# Designing a minibinder against 5-formyltetrahydrofolate cyclo-ligase

The surface our binder covers on 5-formyltetrahydrofolate cyclo-ligase from Croceimicrobium includes one face of an N-terminal helix and several loops and strands, presenting a mix of aromatic and charged side chains. The binder is a helical protein of 70 residues. All structures and binding outcomes here come from computation, not laboratory measurement.

Target sequence: MKVSKQHIRSEILNKLQSLDSHLKEKWDHELQKVLFSFIEDIQPRTIHSFIPMDHEVNHWPVLETLHQKGITIIIPQIAPNRVLKPIIYEGKDQLKQSKWGTWEPLKGELYEQSIDLIICPGLAFDPKGGRLGYGGGYYDRFLKLHPESQTLALCYPFMLQAEIPTEAHDIRIKTILCKP

Starting binder: DDDDDEERYEKAEEMARILKELYREAEKRPKSPEDREAALRMVAALFFWVIVGMDDEEQDIFLDLYEELF

Computed backbone of the complex, before any changes:
């Protein structure tokens, strides 16, 4: 019997929102170290990333450090038809909360060139790069526009599933970084 | 089938209107920037609870309607 996407999404979101704050802080710190090591290995000059919501893996301290060192950070702004516009990140004081609940740029330049690394959000992942997002297909559309980018996701242990139900148009993530 | 699709549409529309109103209240009623940020974080949490509880067709309808309401 297959478990529905909506059941998995609800179960994982509940676990994320009820995660003990001290455990979350510990896991976030460990994932920050793993992420930083991965980024040092691949040396990207441009990184696209979502800005984490309260319940998500908090990887942002790594990106802020890299931004201060001159790495170009690119963040999404939601536009009509499920489009994620890639906007150059210009610091935390240039952000606002959107009607979608996400952080997005208050203003900024559209970035229309290649992106070395894309850090993808999601609720659940599998070892073969399957990803279950919040719905709507926003990142599946975005990733199609960047087939040559390295893609990664950050994963708490309970977000790693044996297999994610996927469809033909779903894009697999190339690297899953998870803390045992 | 048509009854299920109409019910799905009505449910998604009701949720979109409720969340729009909650967002507007969180944006306008708090007296401090800190309280506004906290209120918007609560509305965002509810938004994601609503959307993850929907099937793919409901999500598509909801997201399109929510965008249109603004």
């Amino acid at each position: 019997m297959k478990v529905s996407k909506q059941h998995i999404r609800s179960e994982i979101l509940n676990k994320l929102q009820s995660l003990d704050s001290h455990l979350k802080e510990k896991w976030d710190h460990e994932l920050q170290k793993v992420l930083f090591s991965f980024i040092e290995d691949i040396q990207p000059r441009t990184i696209h990333s979502f800005i984490p919501m309260d319940h998500e893996v908090n990887h942002w301290p790594v990106l802020e450090t890299l931004h201060q060192k001159g790495i170009t950070i690119i963040i999404p702004q939601i536009a009509p038809n499920r489009v994620l516009k890639p906007i150059i990140y210009e610091g935390k004081d240039q952000l606002k909360q959107s009607k979608w609940g996400t952080w997005e740029p208050l203003k900024g330049e559209l970035y229309e060139q290649s992106i070395d690394l894309i850090i993808c959000p999601g609720l659940a992942f599998d070892p073969k790069g399957g990803r279950l997002g919040y719905g709507g297909g926003y990142y599946d559309r975005f990733l199609k526009l960047h087939p040559e980018s390295q893609t990664l996701a950050l994963c708490y242990p309970f977000m790693l599933q044996a297999e994610i139900p996927t469809e033909a148009h779903d894009i697999r993530i190339k690297t899953i970084l998870c803390k045992p | 089938d048509d009854d299920d699709d109409e019910e799905r549409y009505e449910k998604a529309e009701e949720m979109a209107r409720i969340l729009k109103e909650l967002y507007r209240e969180a944006e306008k009623r708090p007296k401090s920037p800190e309280d506004r940020e906290a209120a918007l974080r609560m509305v965002a949490a509810l938004f994601f609870w609503v959307i993850v509880g929907m099937d793919d067709e409901e999500q598509d309808i909801f997201l399109d309607l929510y965008e249109e309401l603004f």

Each variant is built on the best design so far and compared with it. Mutations always refer to the binder.

## A45D/W49K/L65A

In the binder's second helix, Ala45 grazes target Gln17, while Trp49 lies against target Leu13, Asn14 and Gln17, hydrogen-bonding to the last. Leu65, in the third helix, has no stable partner.

These mutations are predicted to strengthen binding, and the variant becomes the best design so far. Asp45 still grazes Gln17, now the only partner of Lys49. Polar side chains may suit this polar spot, but the reduced contacts do not explain the gain.

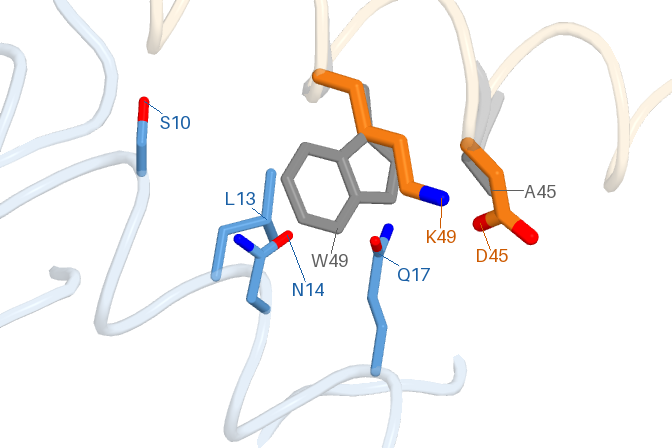
W49K and A45D near target Leu13, Asn14 and Gln17, with old side chains gray, new ones orange and target residues blue. Dashes in these pictures mark polar contacts in a single prediction; the text follows the consensus of the predictions, so the two can differ.

## Y23W/F48Y

Tyr23, in the first helix, rests on target Lys99. Phe48, in the second, nestles against target Met53 and Tyr134.

The predicted outcome is a large loss of binding. The variant cannot be placed reliably on the target. Both side chains grow, but we cannot tell whether either causes the loss alone.

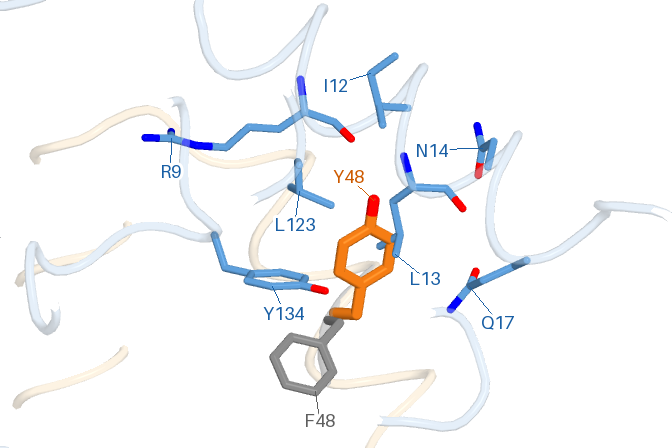
F48Y, overlaid on the earlier pose, near target Leu13 and Tyr134.

## F48L/V52I/L63A

Besides Phe48, this changes Val52, which sits against target Arg9, Ser10 and Leu13 and makes a backbone hydrogen bond to Ser10. Leu63 leans on target Arg82.

Modelled engagement wanes sharply, leaving no dependable pose. Losing a ring and shortening Leu63 may remove useful nonpolar surface.

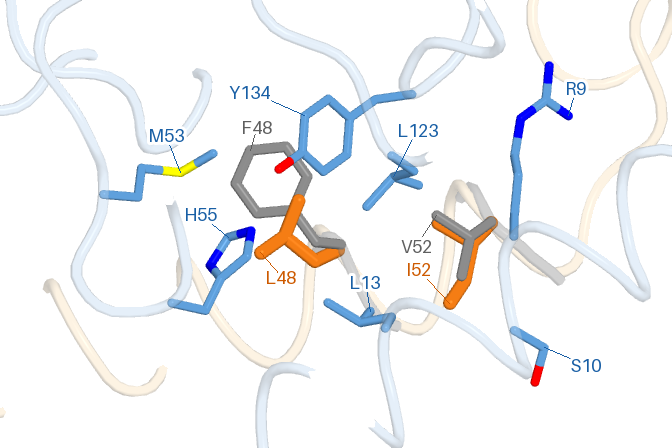
V52I and F48L near target Arg9, Leu13, Met53 and Tyr134.

## F47L/D64E/E67M/F70Y

Phe47 lies against target Trp100. In the third helix, Asp64 forms a salt bridge with target Arg82, and Glu67 touches target Pro80. The terminal Phe70 rests on target Lys99.

With these mutations, the predicted verdict is impairment. Leu47 keeps Trp100, and Met67 reaches Lys99 and Trp100, but Glu64 loses the salt bridge and Tyr70 only brushes Pro80. Backbone hydrogen bonds from binder Val52 and Asp60 also disappear. A weaker hold on Arg82 may contribute.

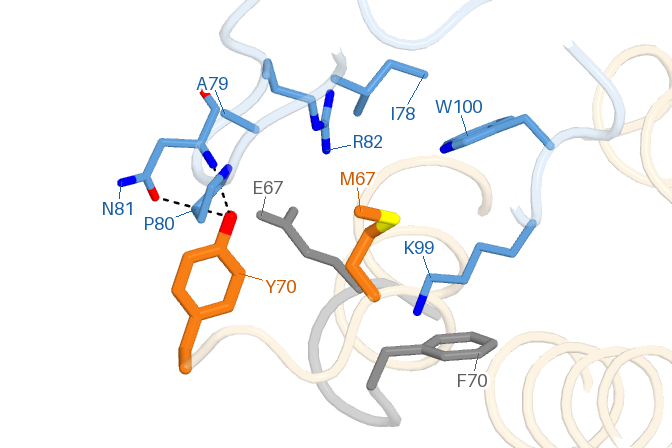
E67M and F70Y near target Pro80, Lys99 and Trp100.

## Y23M/L40A/V52F

Tyr23 contacts target Lys99, Leu40 skims target Gln97, and Val52 meets the target's N-terminal helix.

This set is predicted to weaken binding greatly, and no convincing complex emerges. Phenylalanine may be too bulky for valine's place, though the other mutations could also matter.

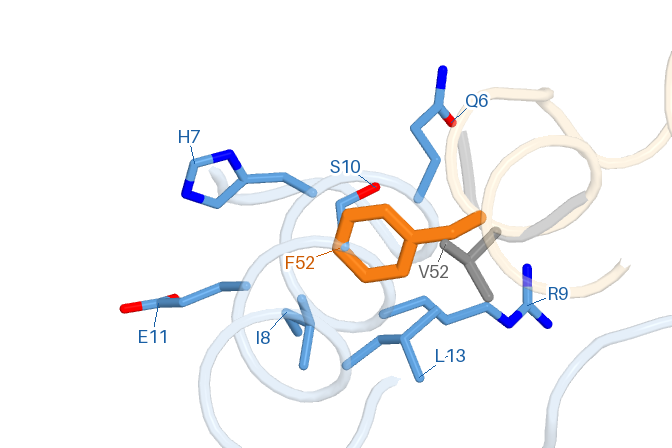
V52F, overlaid on the earlier pose, near target Arg9, Ser10 and Leu13.

## F47S/D55N/L63I/E67K

Phe47, Leu63 and Glu67 touch target Trp100, Arg82 and Pro80, respectively. Asp55, in the binder's loop, grazes target Gln6.

The computed outcome is a large loss of binding, with the pose unresolved. Serine cannot cover a tryptophan as phenylalanine does, and Lys67 may be repelled by target Arg82 and Lys99.

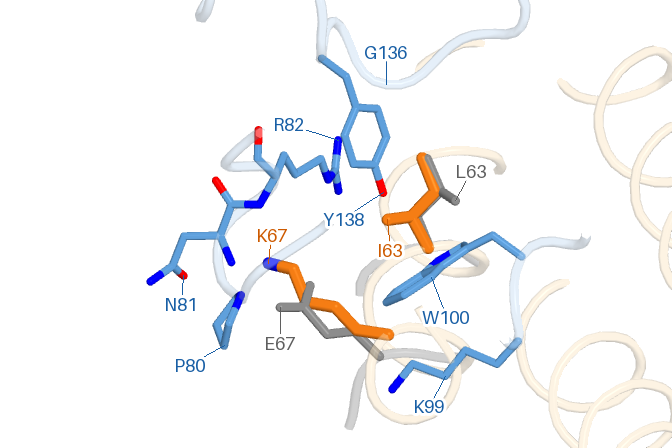
E67K and L63I, overlaid on the earlier pose, near target Pro80, Arg82 and Lys99.

## V52N/D60W

Val52 lies against target Leu13 and its neighbours. Asp60 holds target Arg82 through a salt bridge and a backbone hydrogen bond.

Predicted engagement falls steeply, and the binder finds no reliable position. Plausibly, it is costly to make a nonpolar contact polar while replacing an arginine's acidic partner with a large ring.

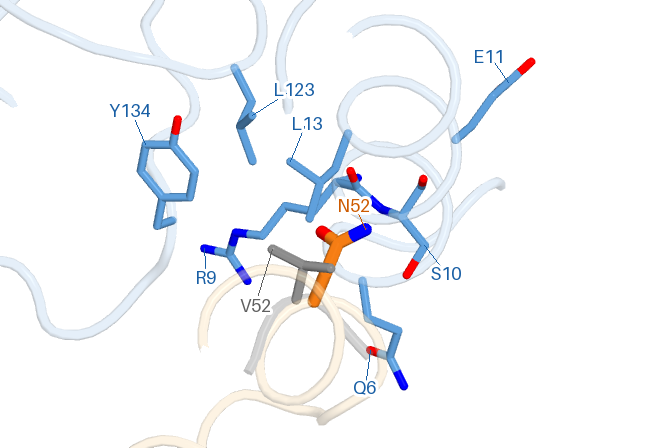
V52N, overlaid on the earlier pose, near target Arg9, Leu13 and Tyr134.

## F48M/K49I/L63H

Phe48 contacts target Met53 and Tyr134, Lys49 target Gln17, and Leu63 target Arg82.

If these mutations are introduced, severe impairment is expected. No trustworthy pose results. Flexible methionine may substitute poorly for a flat ring, but it is not tested alone.

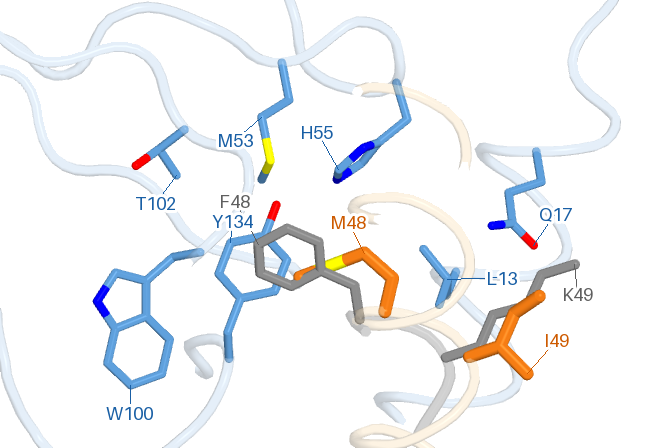
F48M and K49I near target Gln17, Met53 and Tyr134.

## M54L/D56E/L63K/E67K

The binder's Met54 brushes target Gln6 and Arg9, and Asp56 forms salt bridges with target Lys5 and Arg9. Leu63 and Glu67 touch target Arg82 and Pro80.

The combination greatly weakens predicted binding. The binder adopts a different pose, where Leu54 grazes Arg82 and the other new residues have no lasting partners. Adding lysines opposite a basic patch probably disfavors the original arrangement.

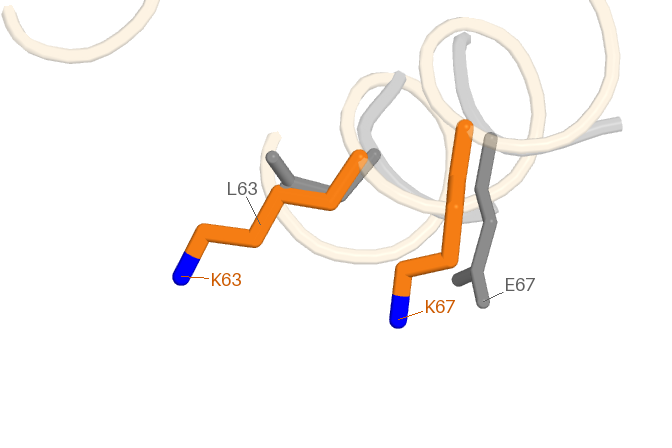
L63K and E67K, with the old binder overlaid on the new pose and no target residue close enough to draw.

## F48H/F70Y

Phe48 sits against target Met53 and Tyr134, and Phe70 against target Lys99.

The outcome is a large predicted loss of binding, without a credible pose. Histidine keeps a ring, but perhaps one too small and polar for this site. Tyr70 may share responsibility.

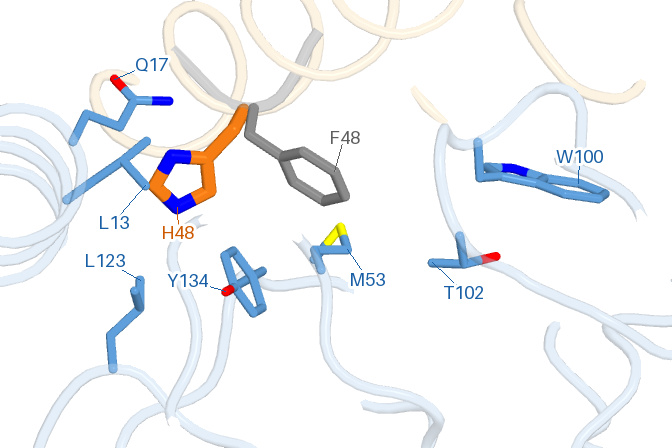
F48H, overlaid on the earlier pose, near target Met53, Trp100 and Tyr134.

## E37Y/D60S

Glu37, in the second helix, lightly touches target Gln97 and Trp103. Asp60 pairs with target Arg82.

Computed engagement wanes. Tyr37 settles against Gln97 and Trp103 and hydrogen-bonds to target Asp54. Ser60 still hydrogen-bonds to Arg82 but cannot form a salt bridge, and binder Val52 loses its bond to target Ser10. The lost charge pair may outweigh the added packing.

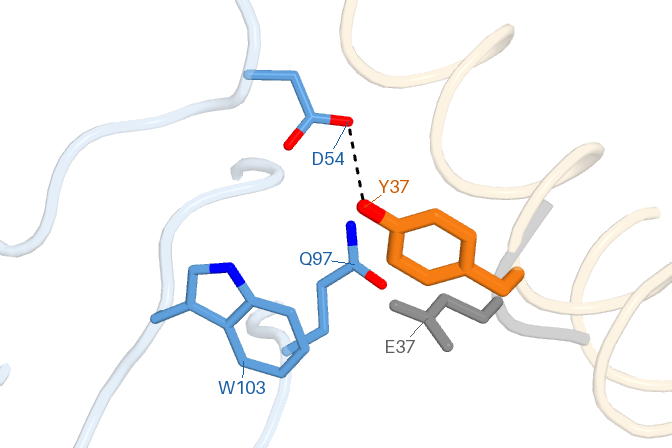
E37Y near target Asp54, Gln97 and Trp103.

## F48Y/G53A

Phe48 contacts target Met53 and Tyr134. The binder's Gly53, ending the second helix, skims target Gln6 and Ser10.

With this pair, the predicted verdict is improvement, and it becomes the best design so far. Tyr48 keeps both partners, adds packing on target Trp100 and hydrogen-bonds to its backbone. Ala53 touches the target as lightly as glycine did and may steady the helix. Binder Ala44 loses its packing on target Gly101, and Val52 its bond to Ser10.

The hydroxyl plausibly helps, yet F48Y fared badly alongside Y23W, so its value seems to depend on context.

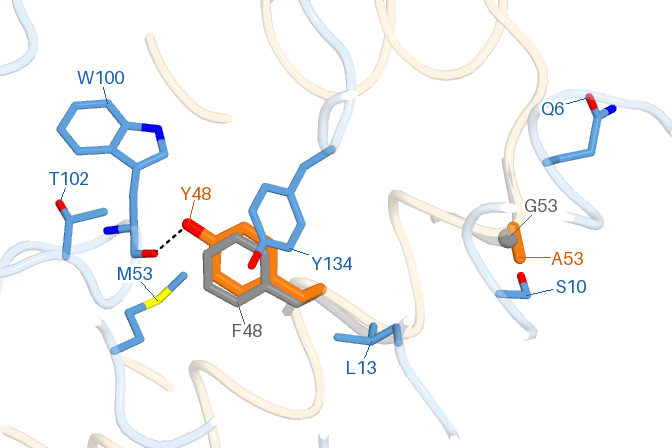
F48Y and G53A near target Ser10, Met53, Trp100 and Tyr134.

## D45T/F47W/V52T/D55S

Asp45 and Asp55 graze target Gln17 and Gln6. Phe47 covers target Trp100, and Val52 meets target Arg9, Ser10 and Leu13.

These mutations weaken modelled binding. The new residues keep much the same partners, Thr52 regains the backbone bond to Ser10, and binder Ala53 and Asp56 add polar contacts with target Gln6 and Arg9. The contacts do not account for the decline.

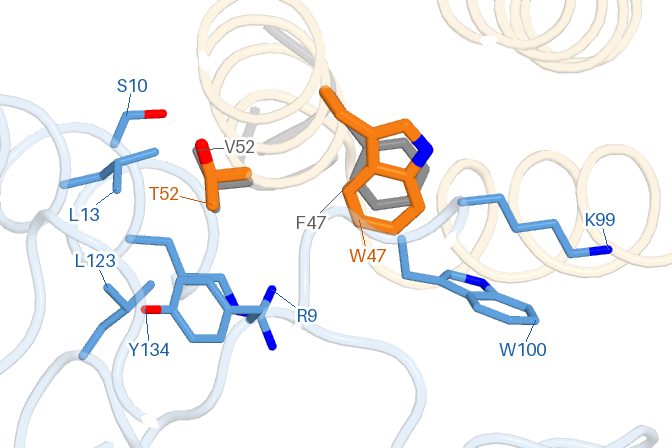
V52T and F47W near target Ser10, Leu13 and Trp100.

## Y23W/R41K/V50T

Tyr23 rests on target Lys99, and Arg41 forms a salt bridge with target Asp54. Val50 has no regular target contact.

The expected outcome is a large loss of binding, with no reliable placement. Lysine may not reproduce arginine's reach, or Thr50 may unsettle the binder's fold.

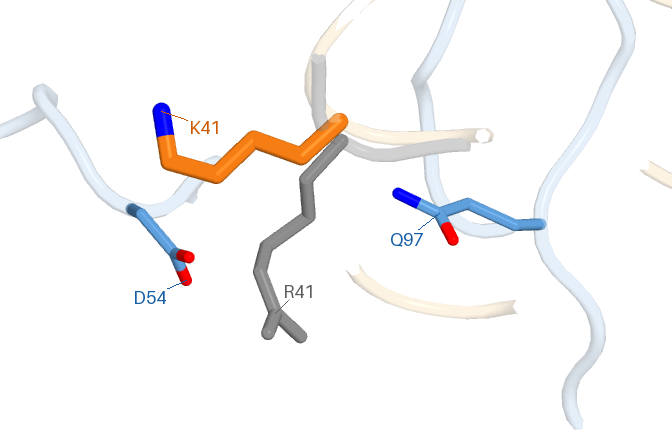
R41K, overlaid on the earlier pose, near target Asp54 and Gln97.

## V52Q/L63V/Y66L

Val52 faces the target's N-terminal helix, and Leu63 touches target Arg82. Tyr66 lies against target Lys99 and Trp100 and hydrogen-bonds to the Lys99 backbone.

Predicted engagement drops sharply, and the pose is uncertain. Leucine lacks tyrosine's ring and hydroxyl, while the other mutations may disturb nonpolar packing.

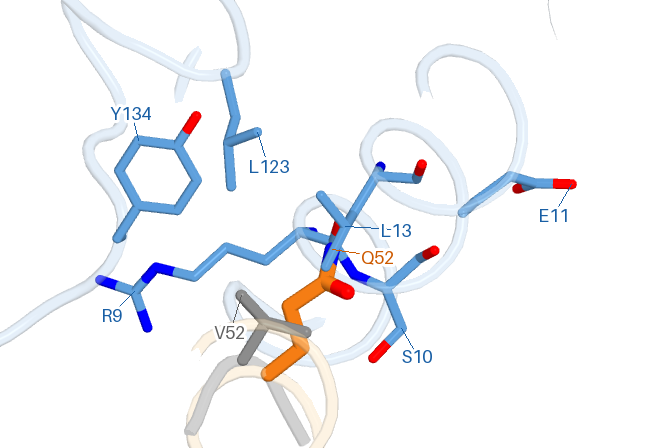
V52Q, overlaid on the earlier pose, near target Arg9, Leu13 and Tyr134.

## E37R/V52D/D55H

Glu37 brushes target Gln97 and Trp103, Val52 contacts target Arg9, Ser10 and Leu13, and Asp55 grazes target Gln6.

If these are introduced, the computed verdict is severe impairment, again without a dependable complex. Burying aspartate beside Leu13 is probably costly, even with Arg9 nearby.

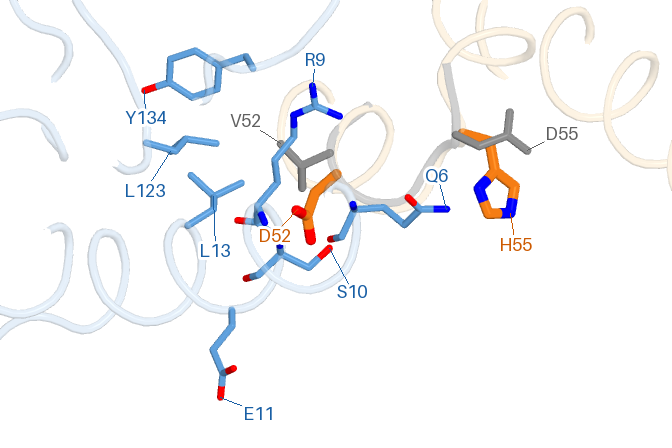
V52D and D55H, overlaid on the earlier pose, near target Gln6, Arg9 and Leu13.

## Y23W/A44S/I51L/L69A

Tyr23 rests on target Lys99. Ala44 and Ile51 only skim target Gly101 and Tyr134, and Leu69 has no stable partner.

This set strengthens predicted binding and is kept. Trp23 spreads across target Gln97, Ser98, Lys99 and Gly101, while Ser44 lightly touches target Met53, Trp100 and Gly101. Leu51 and the unchanged Val52 now press against Tyr134, and Ala69 stays clear of the target.

Broader coverage is a likely reason. However, both earlier variants containing Y23W fared badly, so tryptophan alone cannot take the credit.

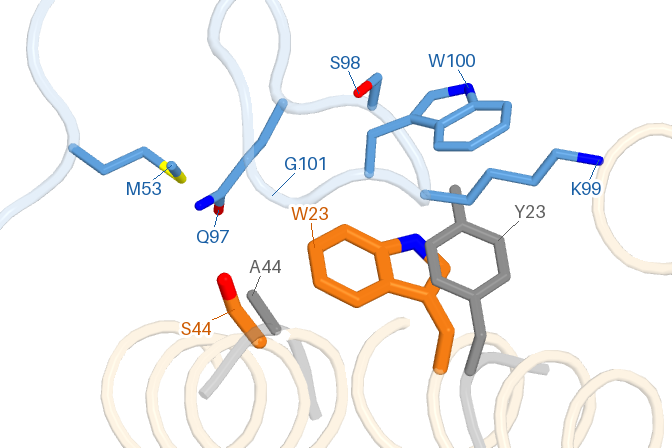
Y23W and A44S near target Gln97, Ser98, Lys99 and Gly101.

## The resulting design

The best design overall combines A45D/W49K/L65A, F48Y/G53A and Y23W/A44S/I51L/L69A. It is predicted to bind far better than the start, with a confidently modelled interface.

Final binder: DDDDDEERYEKAEEMARILKELWREAEKRPKSPEDREAALRMVSDLFYKVLVAMDDEEQDIFLDAYEEAF

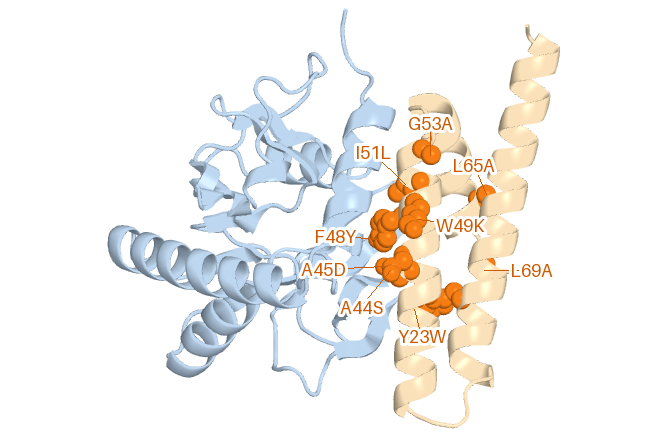
The final complex, with the target pale blue, the binder pale orange and side chains that differ from the start as orange spheres.

## What this target wants

The predictions favor aromatic coverage around target Lys99 and Trp100, supplied by binder Trp23, Phe47, Tyr48 and Tyr66. The tyrosines also hydrogen-bond to the target backbone. Binder Leu51 and Val52 provide aliphatic packing on target Tyr134, with Val52 also meeting Leu13, and Leu63 lies against target Arg82 and Trp100.

Around this centre, they favor complementary charges: binder Arg41 for target Asp54, Asp56 for target Lys5, and Asp60 and Asp64 for target Arg82. Polar residues at binder positions 45 and 49 are accommodated beside target Gln17.

They disfavor variants that replace Val52 or Leu63, put anything tested other than phenylalanine or tyrosine at 48, remove the charge at 60, or add lysines to the third helix. Because mutations always came in groups, these preferences remain inferences.